# Shaping a minibinder against an Alteromonas DP-EP family protein

Our target was a DP-EP family protein from Alteromonas. The site lay across several beta strands and their adjoining loops, where exposed hydrophobic side chains sat among polar and acidic ones.

Here is the target's sequence: MAGQVPVYEFNVSVENEKSSPTYVITTKDGKPSSGSVSVNEPNTTIIYTLNEDSAHLQFVGPDISGDVGNNISFSIANNGSSLILVDSDATIGNICIKLVTAPRGMVYTSSDPEVINKNKT

Against it we had a 65-residue minibinder that met the site with two helices: SEEEEMMERLKELFFKNFVHLAKKDRETARQQLERAKQFFEAYSPEYWRSFKRMYDRNMRELEAQ

Predicted complex (target, then binder):
């Protein structure tokens, strides 16, 4: 049945953004988690979603290490707030997935300095 | 500078991820390139221009598959 595809969901908050950013991951039940998943079935889906307190951020992607068998596919959804991984589980091995985020609209425009040209009529 | 180093690491990440996805799913790899373009365009036209050659080459290679 379609609903039997394993799905692991996590919520993510980014803290201390201006100094040493910390990714705080919780399960859907709100329990602290490393965000690690032991995948035992092909095409397991893993979803990381940014909490509202981090809605100013977007996922840039995973930073994948150790995926020698090319097991991981991914997409970014929910307007940048969710990172969705699909693990084919075709090759035995440990895969490291680091989460990478960045502020939305990386171009921070100040309020225009008022350059008032008072010499014109 | 820290910003320039960060932007270089992000360019490398986007490219690494493109190569990774291109092995699995052409449409997903294309979406990754488009997301990278949107990201750099939003940040700075200057950084987009520095990335554009890589974007054009990889998009061309993807479409040739």
């Amino acid at each position: 049945m379609a609903g039997q595809v394993p799905v692991y969901e996590f919520n993510v908050s980014v803290e201390n953004e201006k100094s040493s950013p910390t990714y705080v991951i919780t399960t859907k039940d709100g329990k602290p988690s490393s965000g690690s998943v032991s995948v035992n079935e092909p095409n397991t889906t893993i979803i990381y979603t940014l909490n509202e307190d981090s809605a100013h951020l977007q996922f840039v992607g995973p930073d994948i290490s150790g995926d020698v068998g090319n097991n991981i596919s991914f997409s970014i959804a929910n307007n940048g707030s969710s990172l969705i991984l699909v693990d084919s589980d075709a090759t035995i091995g440990n895969i490291c997935i680091k989460l990478v985020t960045a502020p939305r609209g990386m171009v921070y425009t100040s309020s225009d300095p008022e350059v008032i040209n008072k010499n014109k009529t | 500078s820290e910003e320039e180093e960060m932007m270089e690491r992000l360019k490398e990440l986007f490219f690494k991820n493109f190569v990774h996805l291109a092995k699995k799913d052409r449409e997903t790899a294309r979406q990754q390139l488009e997301r990278a373009k949107q990201f750099f365009e939003a940040y700075s036209p200057e950084y987009w221009r520095s990335f554009k050659r890589m974007y054009d080459r990889n998009m061309r290679e993807l479409e040739a598959q």

The structures were computed, and every statement about binding is a prediction with no affinity measurement behind it.

At the outset, the binder's first helix ran past target V60, D63 and F74 toward the loop carrying D67 and N70. Its second helix met target F74, I76, V60 and A102. In each trial, we compared a variant with the best design so far, which we will call the parent.

## Trial 1: F14L

We began in the first helix with F14L, which was predicted to impair binding. The phenylalanine had rested against target V60, and the leucine variant could not be placed reliably. Perhaps the smaller side chain covered that valine less well.

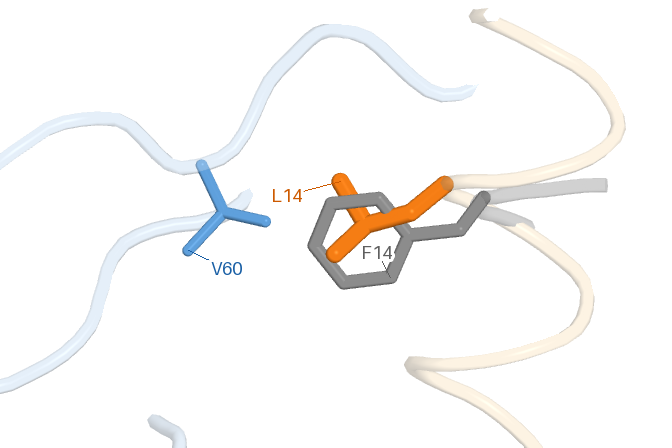
F14L is shown beside target V60, with the old side chain gray, the new one orange and the target blue. Here and below, any dashes link polar atoms that lie close in one sampled model; the text goes by what most predictions agree on, which may be fewer bonds.

## Trial 2: N17I

With N17I, predicted binding was greatly reduced. This first-helix asparagine had hydrogen-bonded to the backbone of target P62 while touching F74. Isoleucine's side chain cannot make that bond, a plausible cause, although we had no dependable model of the new complex.

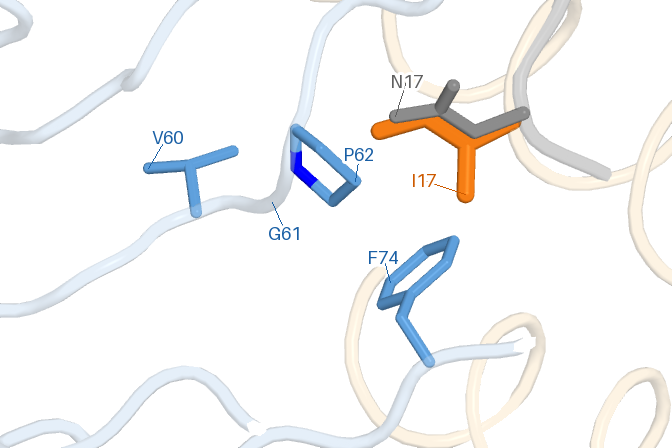
N17I is shown with target V60, G61, P62 and F74.

## Trial 3: H20R

H20R left predicted binding essentially unchanged. Like histidine, arginine reached from the first helix to target I64 and hydrogen-bonded to N70 and the I72 backbone. A hydrogen bond to target D67 became a salt bridge, apparently an even trade here, and the parent stayed.

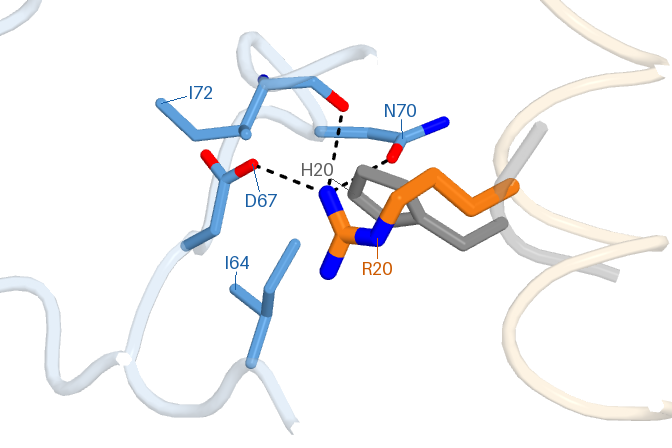
H20R is shown with target I64, D67, N70 and I72.

## Trial 4: L10F and A42L

The variant carrying L10F and A42L was predicted to bind far more weakly. L10, in the first helix, had grazed target V60 and V100, and A42, in the second, had grazed M106 and V107. No reliable arrangement emerged. Added bulk may have caused crowding at either position.

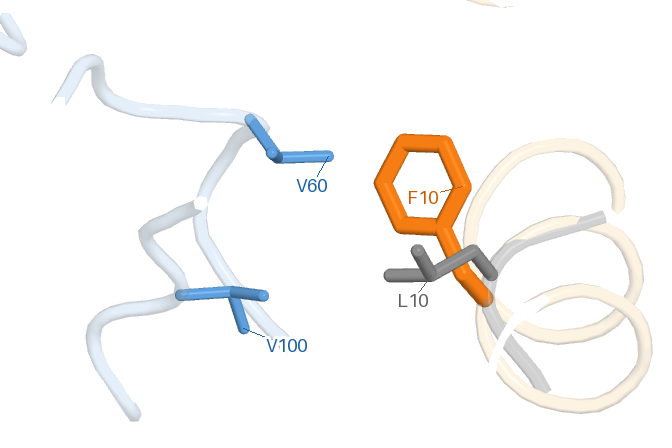
L10F is overlaid on the parent's pose near target V60 and V100.

## Trial 5: N17V and F39I

Together, N17V and F39I were predicted to impair binding severely. They removed the amide that bonded to target P62 and the second-helix ring that lay against V60 and A102, leaving the binder's placement uncertain. That echoed N17I, but F39I could also have contributed.

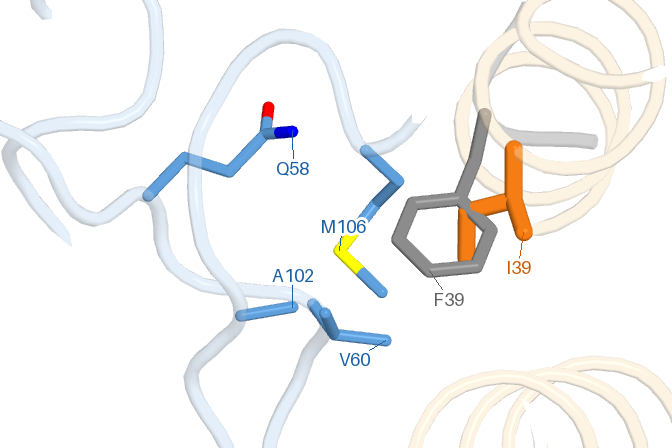
F39I is overlaid on the parent's pose near target Q58, V60, A102 and M106.

## Trial 6: Q32F and R35I

Next came Q32F with R35I, both in the second helix, and the variant ranked lower. F32 kept the contact with target F74 and added I76, which I35 also touched. Meanwhile, binder H20 and K24 lost packing against target D67 and N70, respectively. Extra hydrophobic surface alone was apparently insufficient.

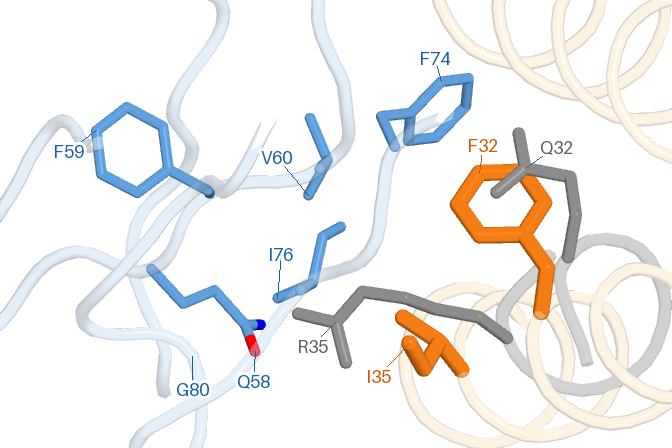
Q32F and R35I are shown with target residues including V60, F74 and I76.

## Trial 7: K16F and K23H

Predicted binding was sharply reduced by K16F with K23H. In the first helix, K16 had formed a salt bridge with target D63 and a hydrogen bond to the I64 backbone, while K23 touched N70. Losing the charge pair was a reasonable suspect, but the substitutions came together and gave no trustworthy pose.

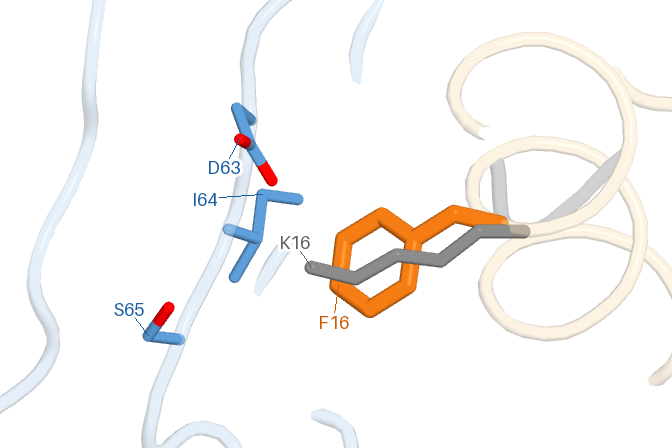
K16F is overlaid on the parent's pose near target D63, I64 and S65.

## Trial 8: K24E and R35M

The pair K24E and R35M ranked lower. K24, in the first helix, had bonded to the backbone of target N70 and lain along I72 and S73. Glutamate made no lasting contact, possibly because the nearby loop was already acidic. M35 kept target I76 and added V60, and its share in the result remained unknown.

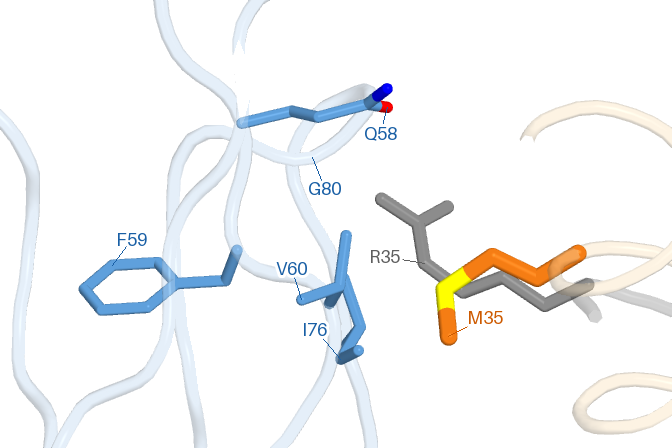
R35M is shown with target Q58, F59, V60, I76 and G80.

## Trial 9: T28L

T28L was predicted to improve binding, and this variant became the parent. In the second helix, threonine had only brushed target F74, and leucine brushed S73, F74 and S75. Binder K24 also gained a contact with target N71. Such light contacts did not clearly explain the gain.

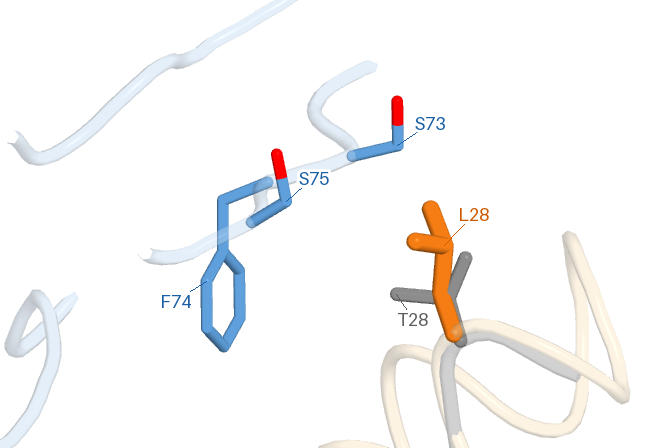
T28L is shown with target S73, F74 and S75.

## Trial 10: K24R and A42G

With K24R and A42G, predicted binding was about the same, so neither was kept. Arginine preserved the hydrogen bonds to target S88 and the N70 backbone but gave up I72 and S73. Glycine lost a backbone hydrogen bond with target V107. New contacts, from binder L10 to target V60 and binder Y43 to target P103, may have compensated.

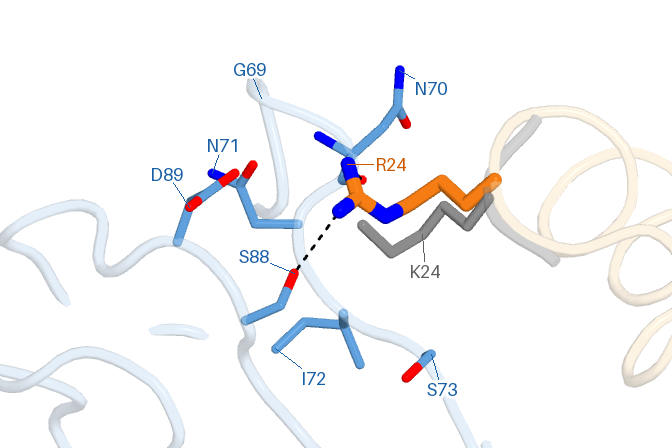
K24R is shown with target residues including N70, N71, I72, S73 and S88.

## Trial 11: R35E and A42I

Combining R35E with A42I was predicted to impair binding. In this parent, R35 hydrogen-bonded to target Q58 and the F59 backbone and leaned on I76, whereas glutamate merely skimmed I76. I42 touched target V107 but lost the backbone bond to it. Either loss could have mattered.

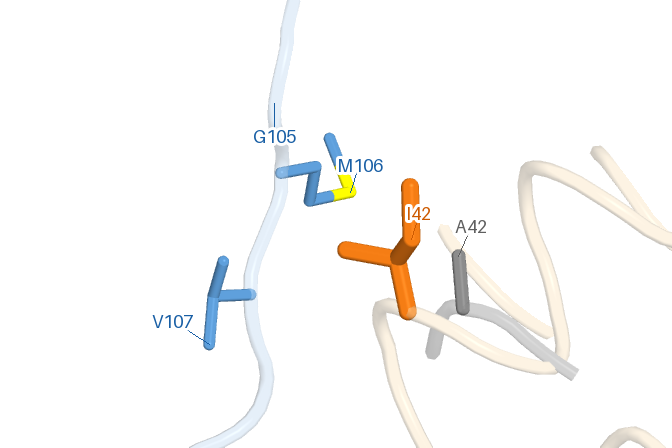
A42I is shown with target G105, M106 and V107.

## Trial 12: H20R and Q32Y

The variant with H20R and Q32Y was predicted to bind more tightly, and both substitutions were carried forward. R20 formed a salt bridge with target D67 and touched I64 and F74. Y32 kept target F74, added I76 and hydrogen-bonded to the V60 backbone.

Recall that H20R alone had made little difference, though in an earlier parent. That pointed tentatively to the tyrosine, whose ring could cover hydrophobic surface while its hydroxyl reached the backbone.

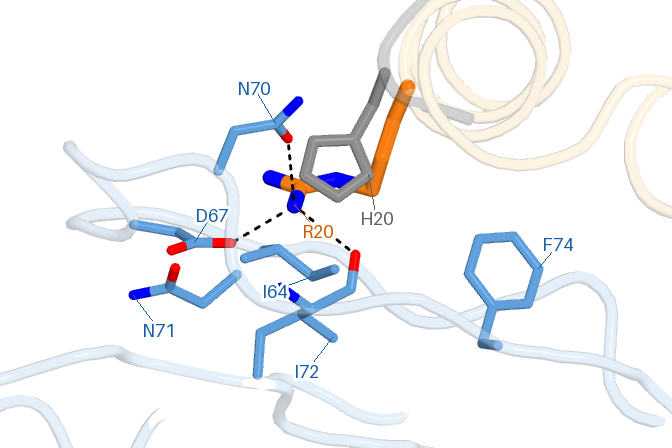
H20R is shown with target residues including I64, D67, N70 and F74.

## Trial 13: L21I and Y43E

L21I with Y43E ranked far lower. In the first helix, I21 still met target F74. In the second, Y43 had rested against target Y108, while glutamate only just reached M106. The contacts suggested position 43 as the larger problem, though the trial did not isolate it.

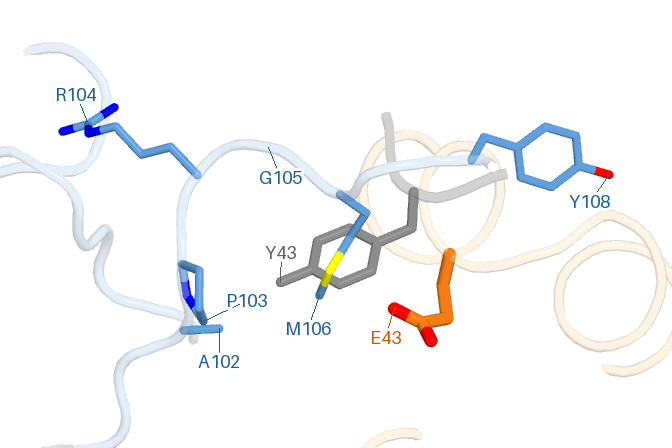
Y43E is shown with target residues including P103, G105, M106 and Y108.

## Trial 14: L28Y

After L28Y, predicted binding was effectively unchanged, and leucine stayed. Tyrosine settled against target S75 and bonded to the I76 backbone, while binder Y43 lost target Y108. Notice that a richer set of local contacts did not guarantee a higher rank.

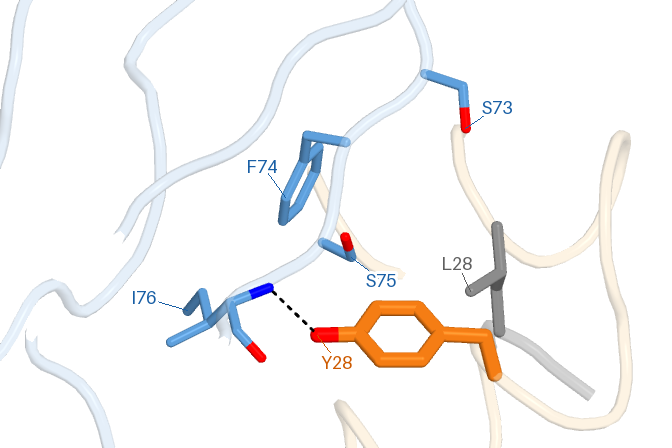
L28Y is shown with target S73, F74, S75 and I76.

## Trial 15: M7W and F39L

M7W and F39L together reduced predicted binding. Position 7, in the first helix, made no persistent target contact with either side chain. F39 had sat against target A102, which leucine touched only lightly, so the lost ring seemed the likelier cause.

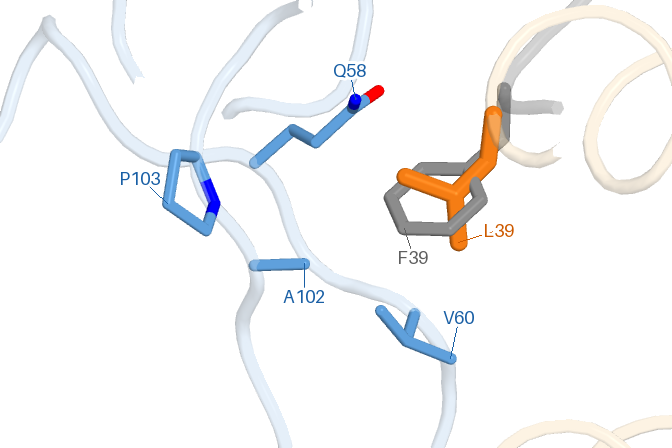
F39L is shown with target Q58, V60, A102 and P103.

## Trial 16: R35Y

R35Y ranked higher and gave us a new parent. In the outgoing parent, arginine had simply lain against target I76. Tyrosine kept that contact, added G80 and hydrogen-bonded to Q58 and the F59 backbone. Binder L21 and F39 also gained target S73 and Q58, respectively.

Arginine had made those same hydrogen bonds in an earlier parent, so the stiffer ring may have presented its polar tip more consistently.

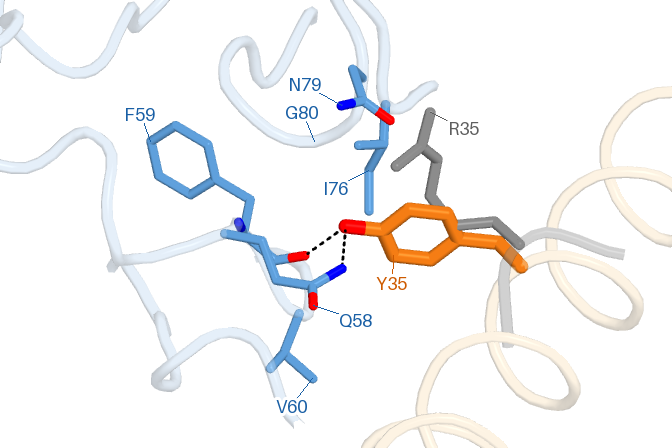
R35Y is shown with target residues including Q58, F59, I76 and G80.

## Trial 17: E5Q and L21V

E5Q with L21V ranked about level with the parent, and neither was retained. Position 5, early in the first helix, had no stable target contact before or after. V21 lost target S73 but held F74, suggesting that a smaller hydrophobic residue could serve there.

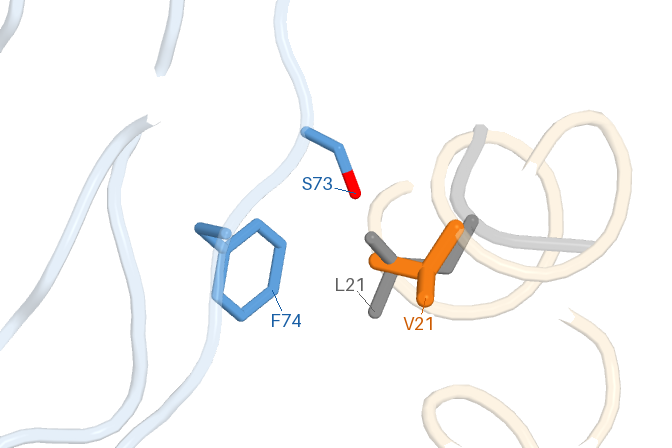
L21V is shown with target S73 and F74.

## Trial 18: L10I and S44G

L10I and S44G were predicted to improve binding, and both entered the parent. I10 touched target V60 as leucine had, and binder L13 now joined it, although binder R20 lost some packing against target D67. Position 44, in a binder loop, made no lasting target contact either way. Better coverage of V60 or a more accommodating loop might have helped, but we could not separate them.

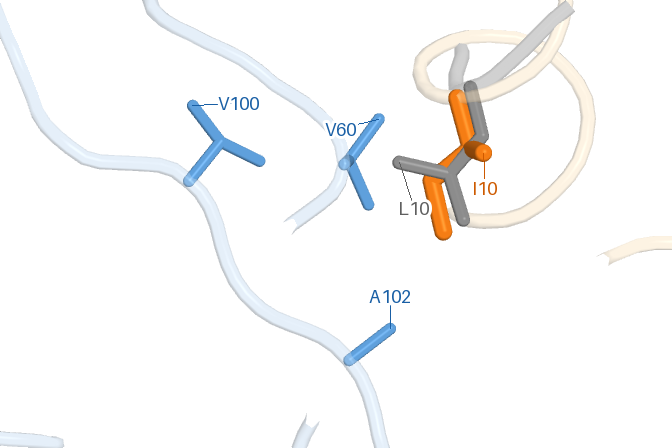
L10I is shown with target V60, V100 and A102.

## Trial 19: A42Y

The A42Y variant was predicted to bind more weakly, so alanine stayed. Both residues touched target G105, but tyrosine lost the backbone hydrogen bond with M106. Binder I10 and L13 also lost target V60, as though the large ring had shifted the binder.

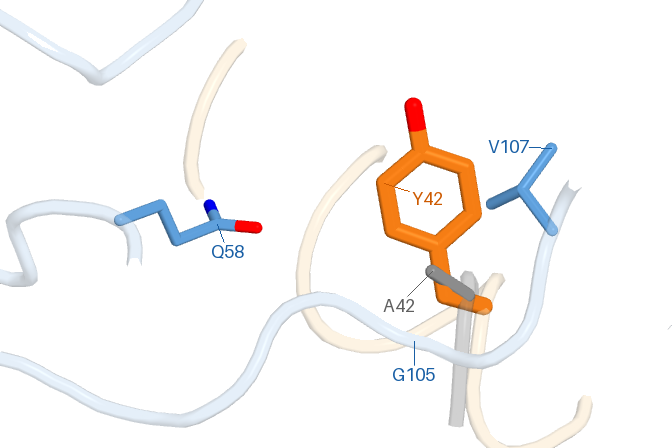
A42Y is shown with target Q58, G105 and V107.

## What this target wanted from a binder

The best design came from trial 18 and ranked far above the start. It carried L10I, H20R, T28L, Q32Y, R35Y and S44G, and its interface was predicted with confidence.

Here is its sequence: SEEEEMMERIKELFFKNFVRLAKKDRELARQYLEYAKQFFEAYGPEYWRSFKRMYDRNMRELEAQ

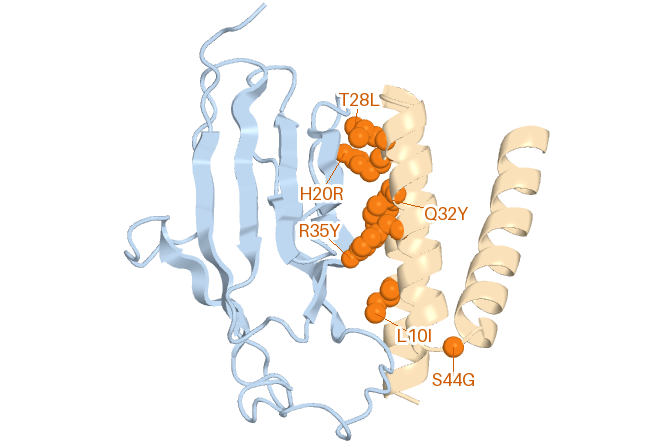
The final complex is shown with the target pale blue, the binder pale orange and the side chains that differ from the start as orange spheres.

So what did the predictions favor? Around target V60, they favored hydrophobic cover from binder I10, L13, F14 and F39, preferably with rings at 14 and 39. Along the first helix, they favored specific polar partners: N17 for the target's P62 backbone, K16 for D63, arginine or histidine at 20 near D67, and a positive side chain at 24 for the N70 backbone.

Near target F74 and I76, they favored an aliphatic residue at binder position 21, leucine or tyrosine at 28, and tyrosines at 32 and 35 that combined packing with hydrogen bonds to the target's backbone. Beside target P103 through M106, they favored a small residue at binder position 42 and keeping Y43.

The predictions argued against a hydrophobic replacement at 17, smaller side chains at 14 or 39, bulk at 42, loss of the charge at 16, and glutamate at 24, 35 or 43. Many of those warnings came from paired substitutions, so the firmest were the ones tested alone: F14L, N17I and A42Y.